# Reviewing a minibinder against a Halosimplex Roadblock/LC7 domain-containing protein

The binder covers a mostly helical surface of the Roadblock/LC7 domain-containing protein from Halosimplex. One end is charged and largely acidic, the middle presents a tyrosine and glutamines, and the other end offers a hydrophobic patch of valine, leucine and tyrosine.

Target sequence: MSVTKHQGLVECLRERVGESLLTVTRFTDEASEFLYGEEWFERFVAEVDTRSPEKMHEDAVYDLQQAEVSGQLYGSRVRSEVRITEDGIGIALYPGDGVGFHALLDDEASVDVPGLVDDALAEIGESA

Starting binder sequence: SLEKAKEVLKLIDENFVKRSNKILEKAKKEEVSEEDREDLAYRLERLVRDFRRNLEIVYYIFFR

A model of the two together, with the target as the first chain:
């Protein structure tokens, strides 16, 4: 599938944030797949009973679709969204064409978000 | 322009219908737990709130 195709993205993220990178996923309206960190996620879900892969996928697709609406409203395509919580940083990447990527970083991460987004989106375009 | 407003409204409408249909499909299932029902209510509330906000923005950008 697309796992091998996007290893450049995972390597890019690993170089930038090292051990703070917890998961990387690729999703569309129909499906979601792990590019990195599936074992970590499986352990996390077993320990925290408030989230499921299906609900997380629905949330990700919803956010992508709202970002598409926002881009149309303001005339400037939304390339990324960042959510910073007490537990870490979530970064959504929106390269276009109904596809999204999400990277989850732990609370130890120190990252230049605009630079990371630029580099990550460039890796995604090269893998296309 | 009015042409752009129509395009954005169409996208907003299509997304709303799609998401509301997914909520309806899950609500119709024979055994819906109270936790799942609460999750569906939350998703519907968010959907309606964002729909209203998006329509307000359309008004302010394209129709004022």
């Amino acid at each position: 599938m697309s796992v091998t195709k996007h290893q450049g993205l995972v390597e890019c993220l690993r170089e930038r944030v090292g051990e703070s990178l917890l998961t990387v996923t690729r999703f569309t309206d129909e499906a979601s797949e792990f590019l990195y960190g599936e074992e970590w996620f499986e352990r996390f879900v077993a320990e925290v009973d408030t989230r499921s892969p299906e609900k997380m996928h629905e949330d990700a697709v919803y956010d992508l679709q709202q970002a598409e609406v926002s881009g149309q409203l303001y005339g400037s395509r939304v390339r990324s969204e960042v959510r910073i919580t007490e537990d870490g940083i979530g970064i959504a990447l929106y390269p276009g064409d109904g596809v999204g990527f999400h990277a989850l970083l732990d609370d130890e991460a120190s990252v230049d978000v605009p630079g990371l987004v630029d580099d990550a989106l460039a890796e995604i375009g090269e893998s296309a | 322009s009015l042409e752009k407003a129509k395009e954005v409204l169409k996208l907003i409408d299509e997304n709303f219908v799609k998401r509301s249909n997914k909520i309806l499909e899950k609500a119709k299932k024979e055994e819906v737990s109270e936790e799942d029902r609460e999750d569906l209510a939350y998703r519907l509330e968010r959907l309606v709130r964002d729909f209203r906000r998006n329509l307000e923005i359309v008004y302010y950008i394209f129709f004022r």

The binder lays two helices on this surface. Its V8, L11, I12, I57 and I61 cover the patch around target V69, L73 and Y74. Its R19, R46, D50 and N54 meet the middle, around target Y62, Q65 and Q66, while salt bridges reach target D29, K55, E58 and D59.

All structures and binding outcomes here come from computation, not measurement. Each step mutates the baseline, the best design so far, and is compared with it.

## 1. K4Q and N54Y

With K4Q in helix 1 and N54Y in helix 2, predicted affinity decreases sharply. In the baseline, binder K4 hydrogen-bonds to target Q72, and binder N54 hydrogen-bonds to target Q66 while resting on V69. The variant cannot be placed reliably, so its contacts are unknown. Tyrosine may crowd the interface, but either mutation could be responsible.

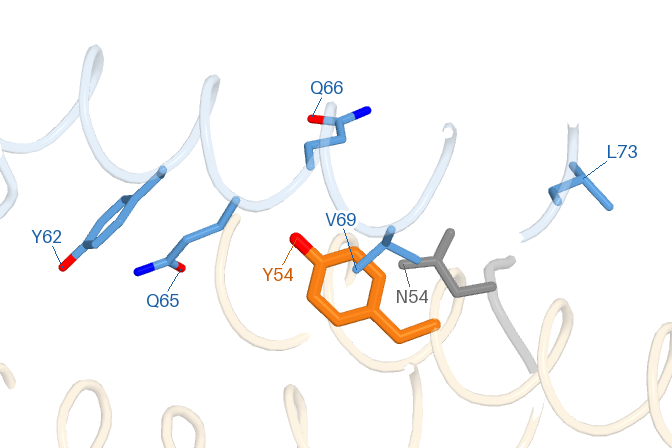
N54Y near target Y62, Q65, Q66, V69 and L73, with the old side chain gray, the new one orange and target residues blue. Only one of the repeated predictions is pictured each time, with dashes for its possible hydrogen bonds; some don't hold up in repeat predictions, and the text doesn't count them.

## 2. K26R and D50L

Pairing K26R in helix 1 with D50L in helix 2 also brings a large decrease in predicted affinity. Beforehand, binder K26 forms a salt bridge with target E58, and binder D50 hydrogen-bonds to target Y62. Leucine's side chain cannot make that bond, which may matter, but no dependable model of this complex emerges and the two effects cannot be separated.

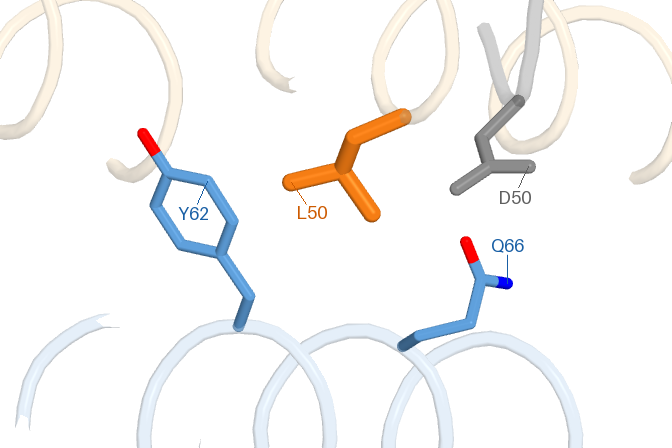
D50L beside target Y62 and Q66.

## 3. R19F and N54I

R19F and N54I together leave predicted affinity about the same, and the start remains the baseline. Binder position 19 trades its salt bridge to target D29 and hydrogen bond to Q65 for packing across V61, Y62 and Q65. Binder I54 still touches target V69 but loses the bond to Q66, and binder R46 loses its backbone hydrogen bond with target Y62. Broader packing may offset the lost polar contacts.

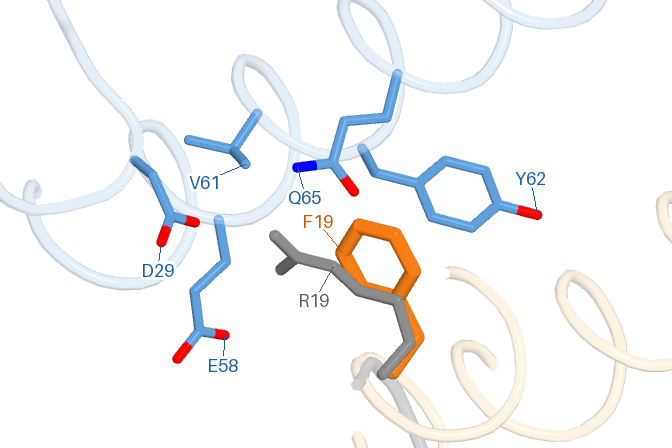
R19F among target D29, E58, V61, Y62 and Q65.

## 4. I57A

I57A, in helix 2, increases predicted affinity and enters the baseline. Isoleucine lies against target L73 and Y74, whereas alanine reaches only L73. Elsewhere, binder R46 switches its salt bridge from target D59 to D63. The smaller, helix-favoring residue may let the binder settle more comfortably against the hydrophobic patch.

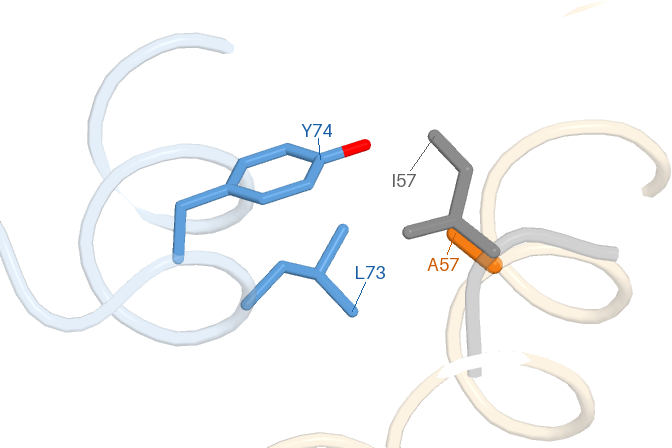
I57A beside target L73 and Y74.

## 5. L11I

Predicted affinity holds steady with L11I, in helix 1, and the mutation is not kept. Leucine contacts target E68 and V69, while isoleucine, which branches nearer the backbone, contacts Q72. Binder R46 returns from target D63 to D59. The two arrangements appear roughly equivalent.

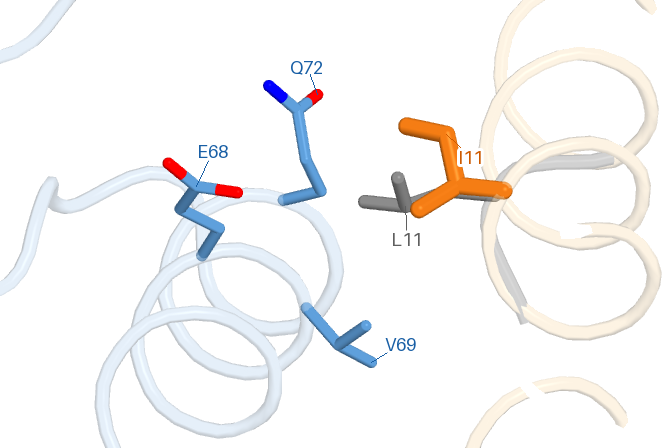
L11I with target E68, V69 and Q72.

## 6. R43D

R43D reverses a charge in helix 2 with little effect on predicted affinity, so the baseline stands. Arginine pairs with target E58 and D59 and hydrogen-bonds to the backbone of K55. Aspartate gives these up and sits near the like charge of E58, and other polar contacts lapse too. New interactions may compensate: binder D39 forms a salt bridge with target K55, and binder Y42 touches and hydrogen-bonds to target D59.

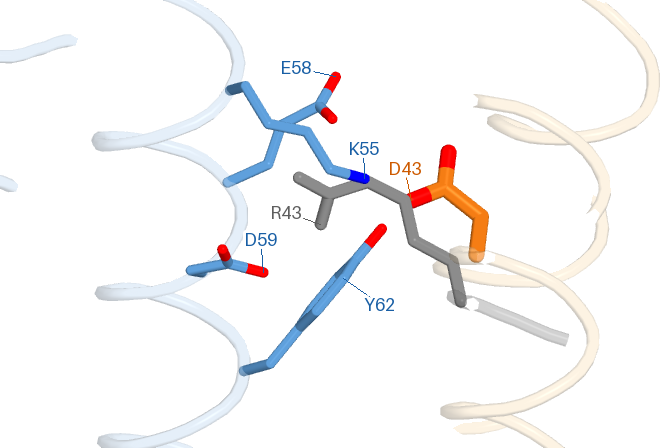
R43D near target K55, E58, D59 and Y62.

## 7. R46N

R46N, midway along helix 2, decreases predicted affinity. Asparagine preserves the backbone hydrogen bond with target Y62, but loses arginine's packing against that residue and its salt bridge to target D63. Binder K22 also parts from target D29. A short polar side chain may cover the tyrosine too poorly.

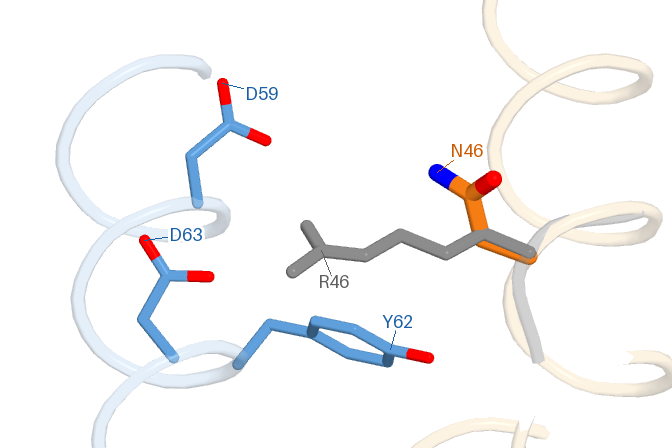
R46N with target D59, Y62 and D63.

## 8. D39Y

After D39Y, early in helix 2, predicted affinity is essentially unchanged, and aspartate stays. Tyrosine keeps the contact with target K55, extends it to D59, and hydrogen-bonds to both D59 and the K55 backbone. Meanwhile, binder R43 loses its bridge to target E58 and leans on Y62. The gains and the loss may cancel.

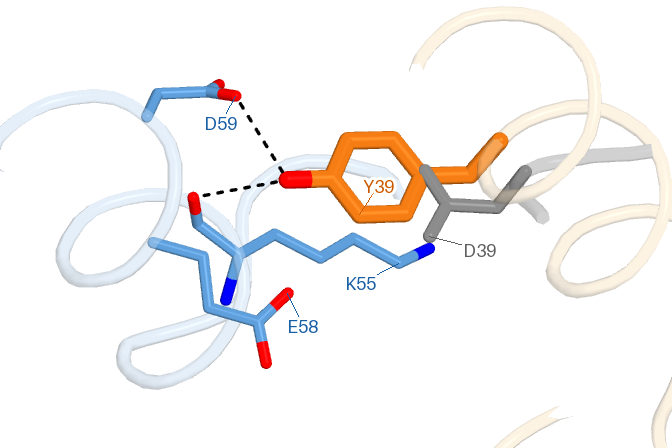
D39Y beside target K55, E58 and D59.

## 9. R46V

R46V gives about the same predicted affinity and is not adopted. Valine loses the salt bridge to target D63 and the backbone hydrogen bond, and binder D50 loses its bond to target Y62. Yet valine still lies against Y62, as arginine does and asparagine does not. This suggests that packing matters more than charge at binder position 46.

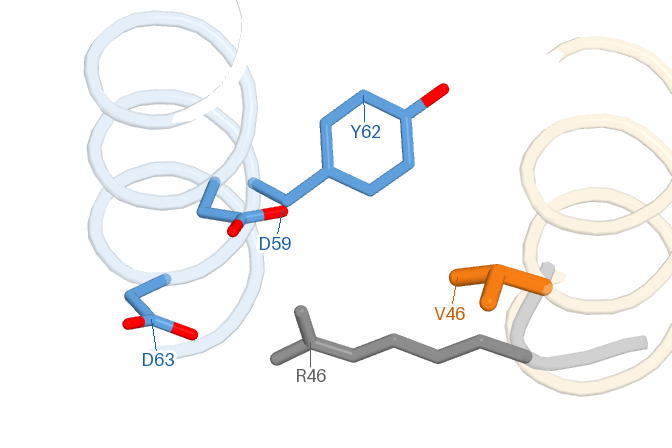
R46V with target D59, Y62 and D63.

## 10. A57D

A57D makes no clear difference to predicted affinity, so alanine remains. Both residues touch target L73, and in the variant binder D39 approaches the like charge of target E58. Since even a charged residue matches alanine, which outperforms isoleucine, modest size seems more important here than hydrophobicity.

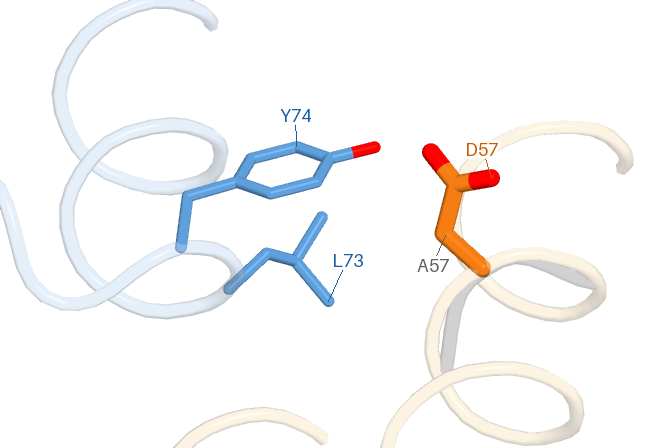
A57D beside target L73 and Y74.

## 11. E14K and E31D

With E14K in helix 1 and E31D in the loop, predicted affinity increases, and both are carried forward. Neither position has a lasting target contact before or after. Binder R46 moves from target D63 to D59, and binder R19 stops packing against target Y62, but these shifts do not explain the gain. A more positive binder may suit this acidic target, although neither mutation is tested alone.

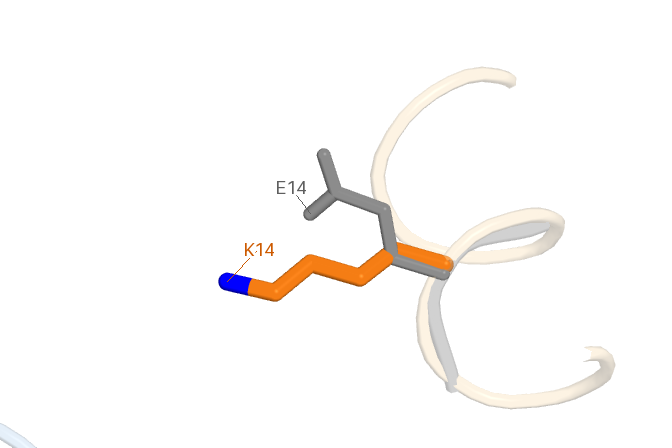
E14K, with no target residue near enough to be drawn.

## 12. R19N

Predicted affinity increases with R19N, in helix 1, which joins the baseline. Asparagine keeps the hydrogen bond to target Q65 and gains packing against Y62. Target D29 loses its salt bridges with binder positions 19 and 22, and binder D50 leaves target Q66. A compact amide may fit between the tyrosine and glutamine better than a long, flexible arginine.

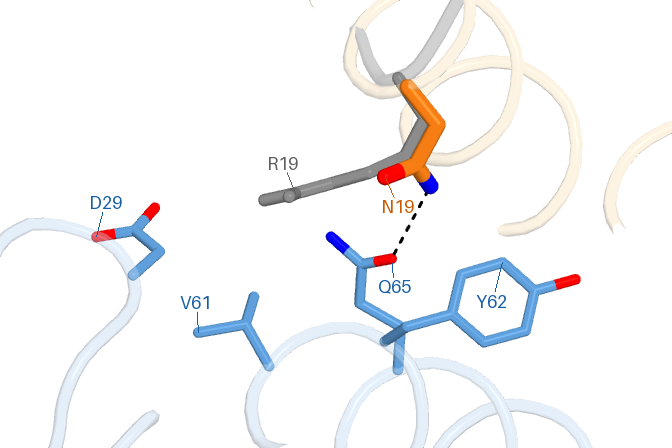
R19N among target D29, V61, Y62 and Q65.

## 13. E35A

E35A, near the start of helix 2, leaves predicted affinity level and is set aside. Glutamate only grazes the target loop residues D49 and T50, and alanine makes no persistent contact. This peripheral side chain appears to contribute little.

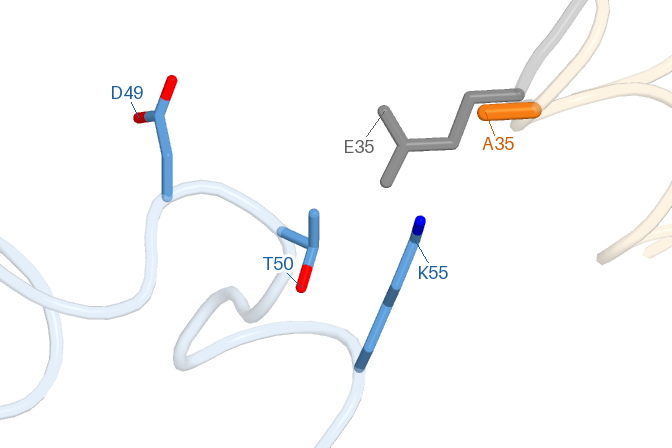
E35A near target D49, T50 and K55.

## 14. E35P and D50E

Combining E35P and D50E in helix 2 decreases predicted affinity. Binder P35, like alanine, has no stable target contact. Binder E50 still rests on target Y62 but lacks aspartate's hydrogen bond, and binder N19 slips off the same tyrosine. The longer acid may disturb the fit there, though proline could also affect the helix.

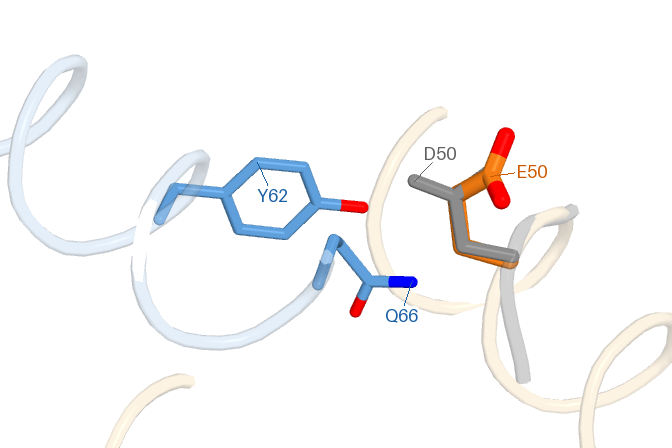
D50E beside target Y62 and Q66.

## 15. I61L

Predicted affinity scarcely moves with I61L, near the end of helix 2, and the baseline keeps isoleucine. Either residue covers target L73 and Y74, and the variant adds contact between binder L11 and target Q72. This part of the patch seems to accept either hydrophobic shape.

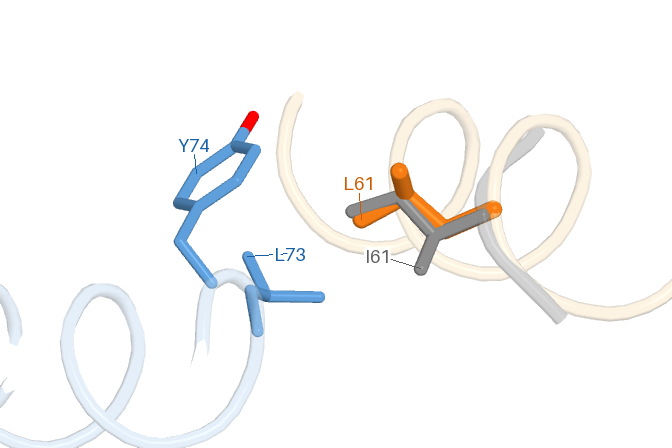
I61L against target L73 and Y74.

## 16. N54I

On its own, N54I decreases predicted affinity. Isoleucine maintains contact with target V69 but cannot hydrogen-bond to Q66, pointing to a useful role for asparagine's amide. That fits the decrease in step 1. In step 3, R19F may mask the cost, although the baseline there is different.

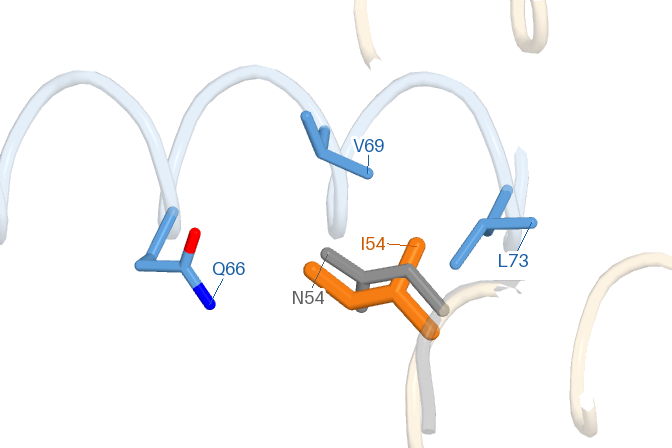
N54I with target Q66, V69 and L73.

## 17. R43E and L47W

R43E and L47W, both in helix 2, produce a steep decrease in predicted affinity. Binder E43 replaces the salt bridges to target E58 and D59 with a like charge near E58. Binder W47, like leucine, only brushes target Y62. Binder N19 loses its packing on that tyrosine, and target K55 shifts its salt bridge from binder D36 to D39. Because R43D is tolerated, charge reversal alone is an incomplete explanation. Glutamate's reach, tryptophan's bulk or both may contribute.

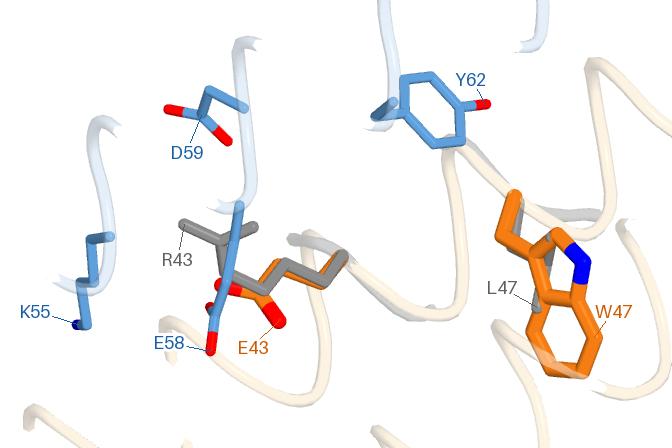
R43E and L47W near target K55, E58, D59 and Y62.

## What this target wants from a binder

The best design is the baseline from step 12, carrying E14K, R19N, E31D and I57A. Its predicted affinity is far higher than the start's, and its interface is modelled with confidence.

Final binder sequence: SLEKAKEVLKLIDKNFVKNSNKILEKAKKEDVSEEDREDLAYRLERLVRDFRRNLEAVYYIFFR

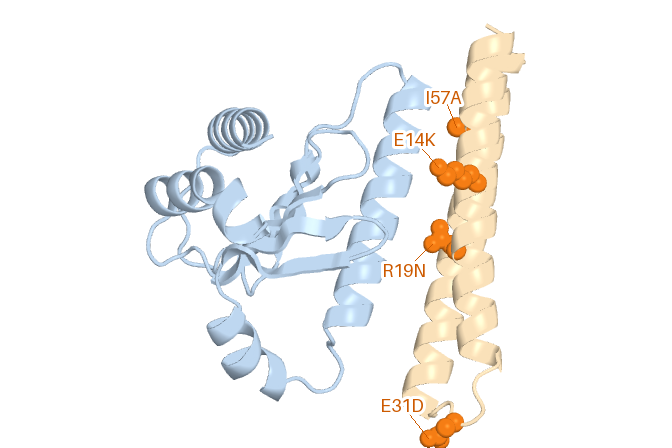
The final complex, with the target pale blue, the binder pale orange and side chains that differ from the start as orange spheres.

The predictions favor a close fit around target Y62, Q65 and Q66. On the binder, that means asparagine at 19 and 54, each combining packing with a hydrogen bond, and a residue at 46 that lies against the tyrosine, such as arginine or valine. Aspartate is the safest choice at 50, although the evidence comes from paired mutations.

Over target V69, L73 and Y74, the favored binder keeps hydrophobic residues at 8, 11, 12 and 61, with leucine or isoleucine serving at 11 and 61, and a small residue at 57. Its K18, K26, D36 and R43 complement the charged end, though some salt bridges there can be exchanged without predicted cost. Away from the interface, binder K14 and D31 are favored as a pair.

The predictions argue against isoleucine at binder positions 54 and 57 and asparagine at 46. They also disfavor E35P with D50E and, most strongly, K4Q with N54Y, K26R with D50L, and R43E with L47W.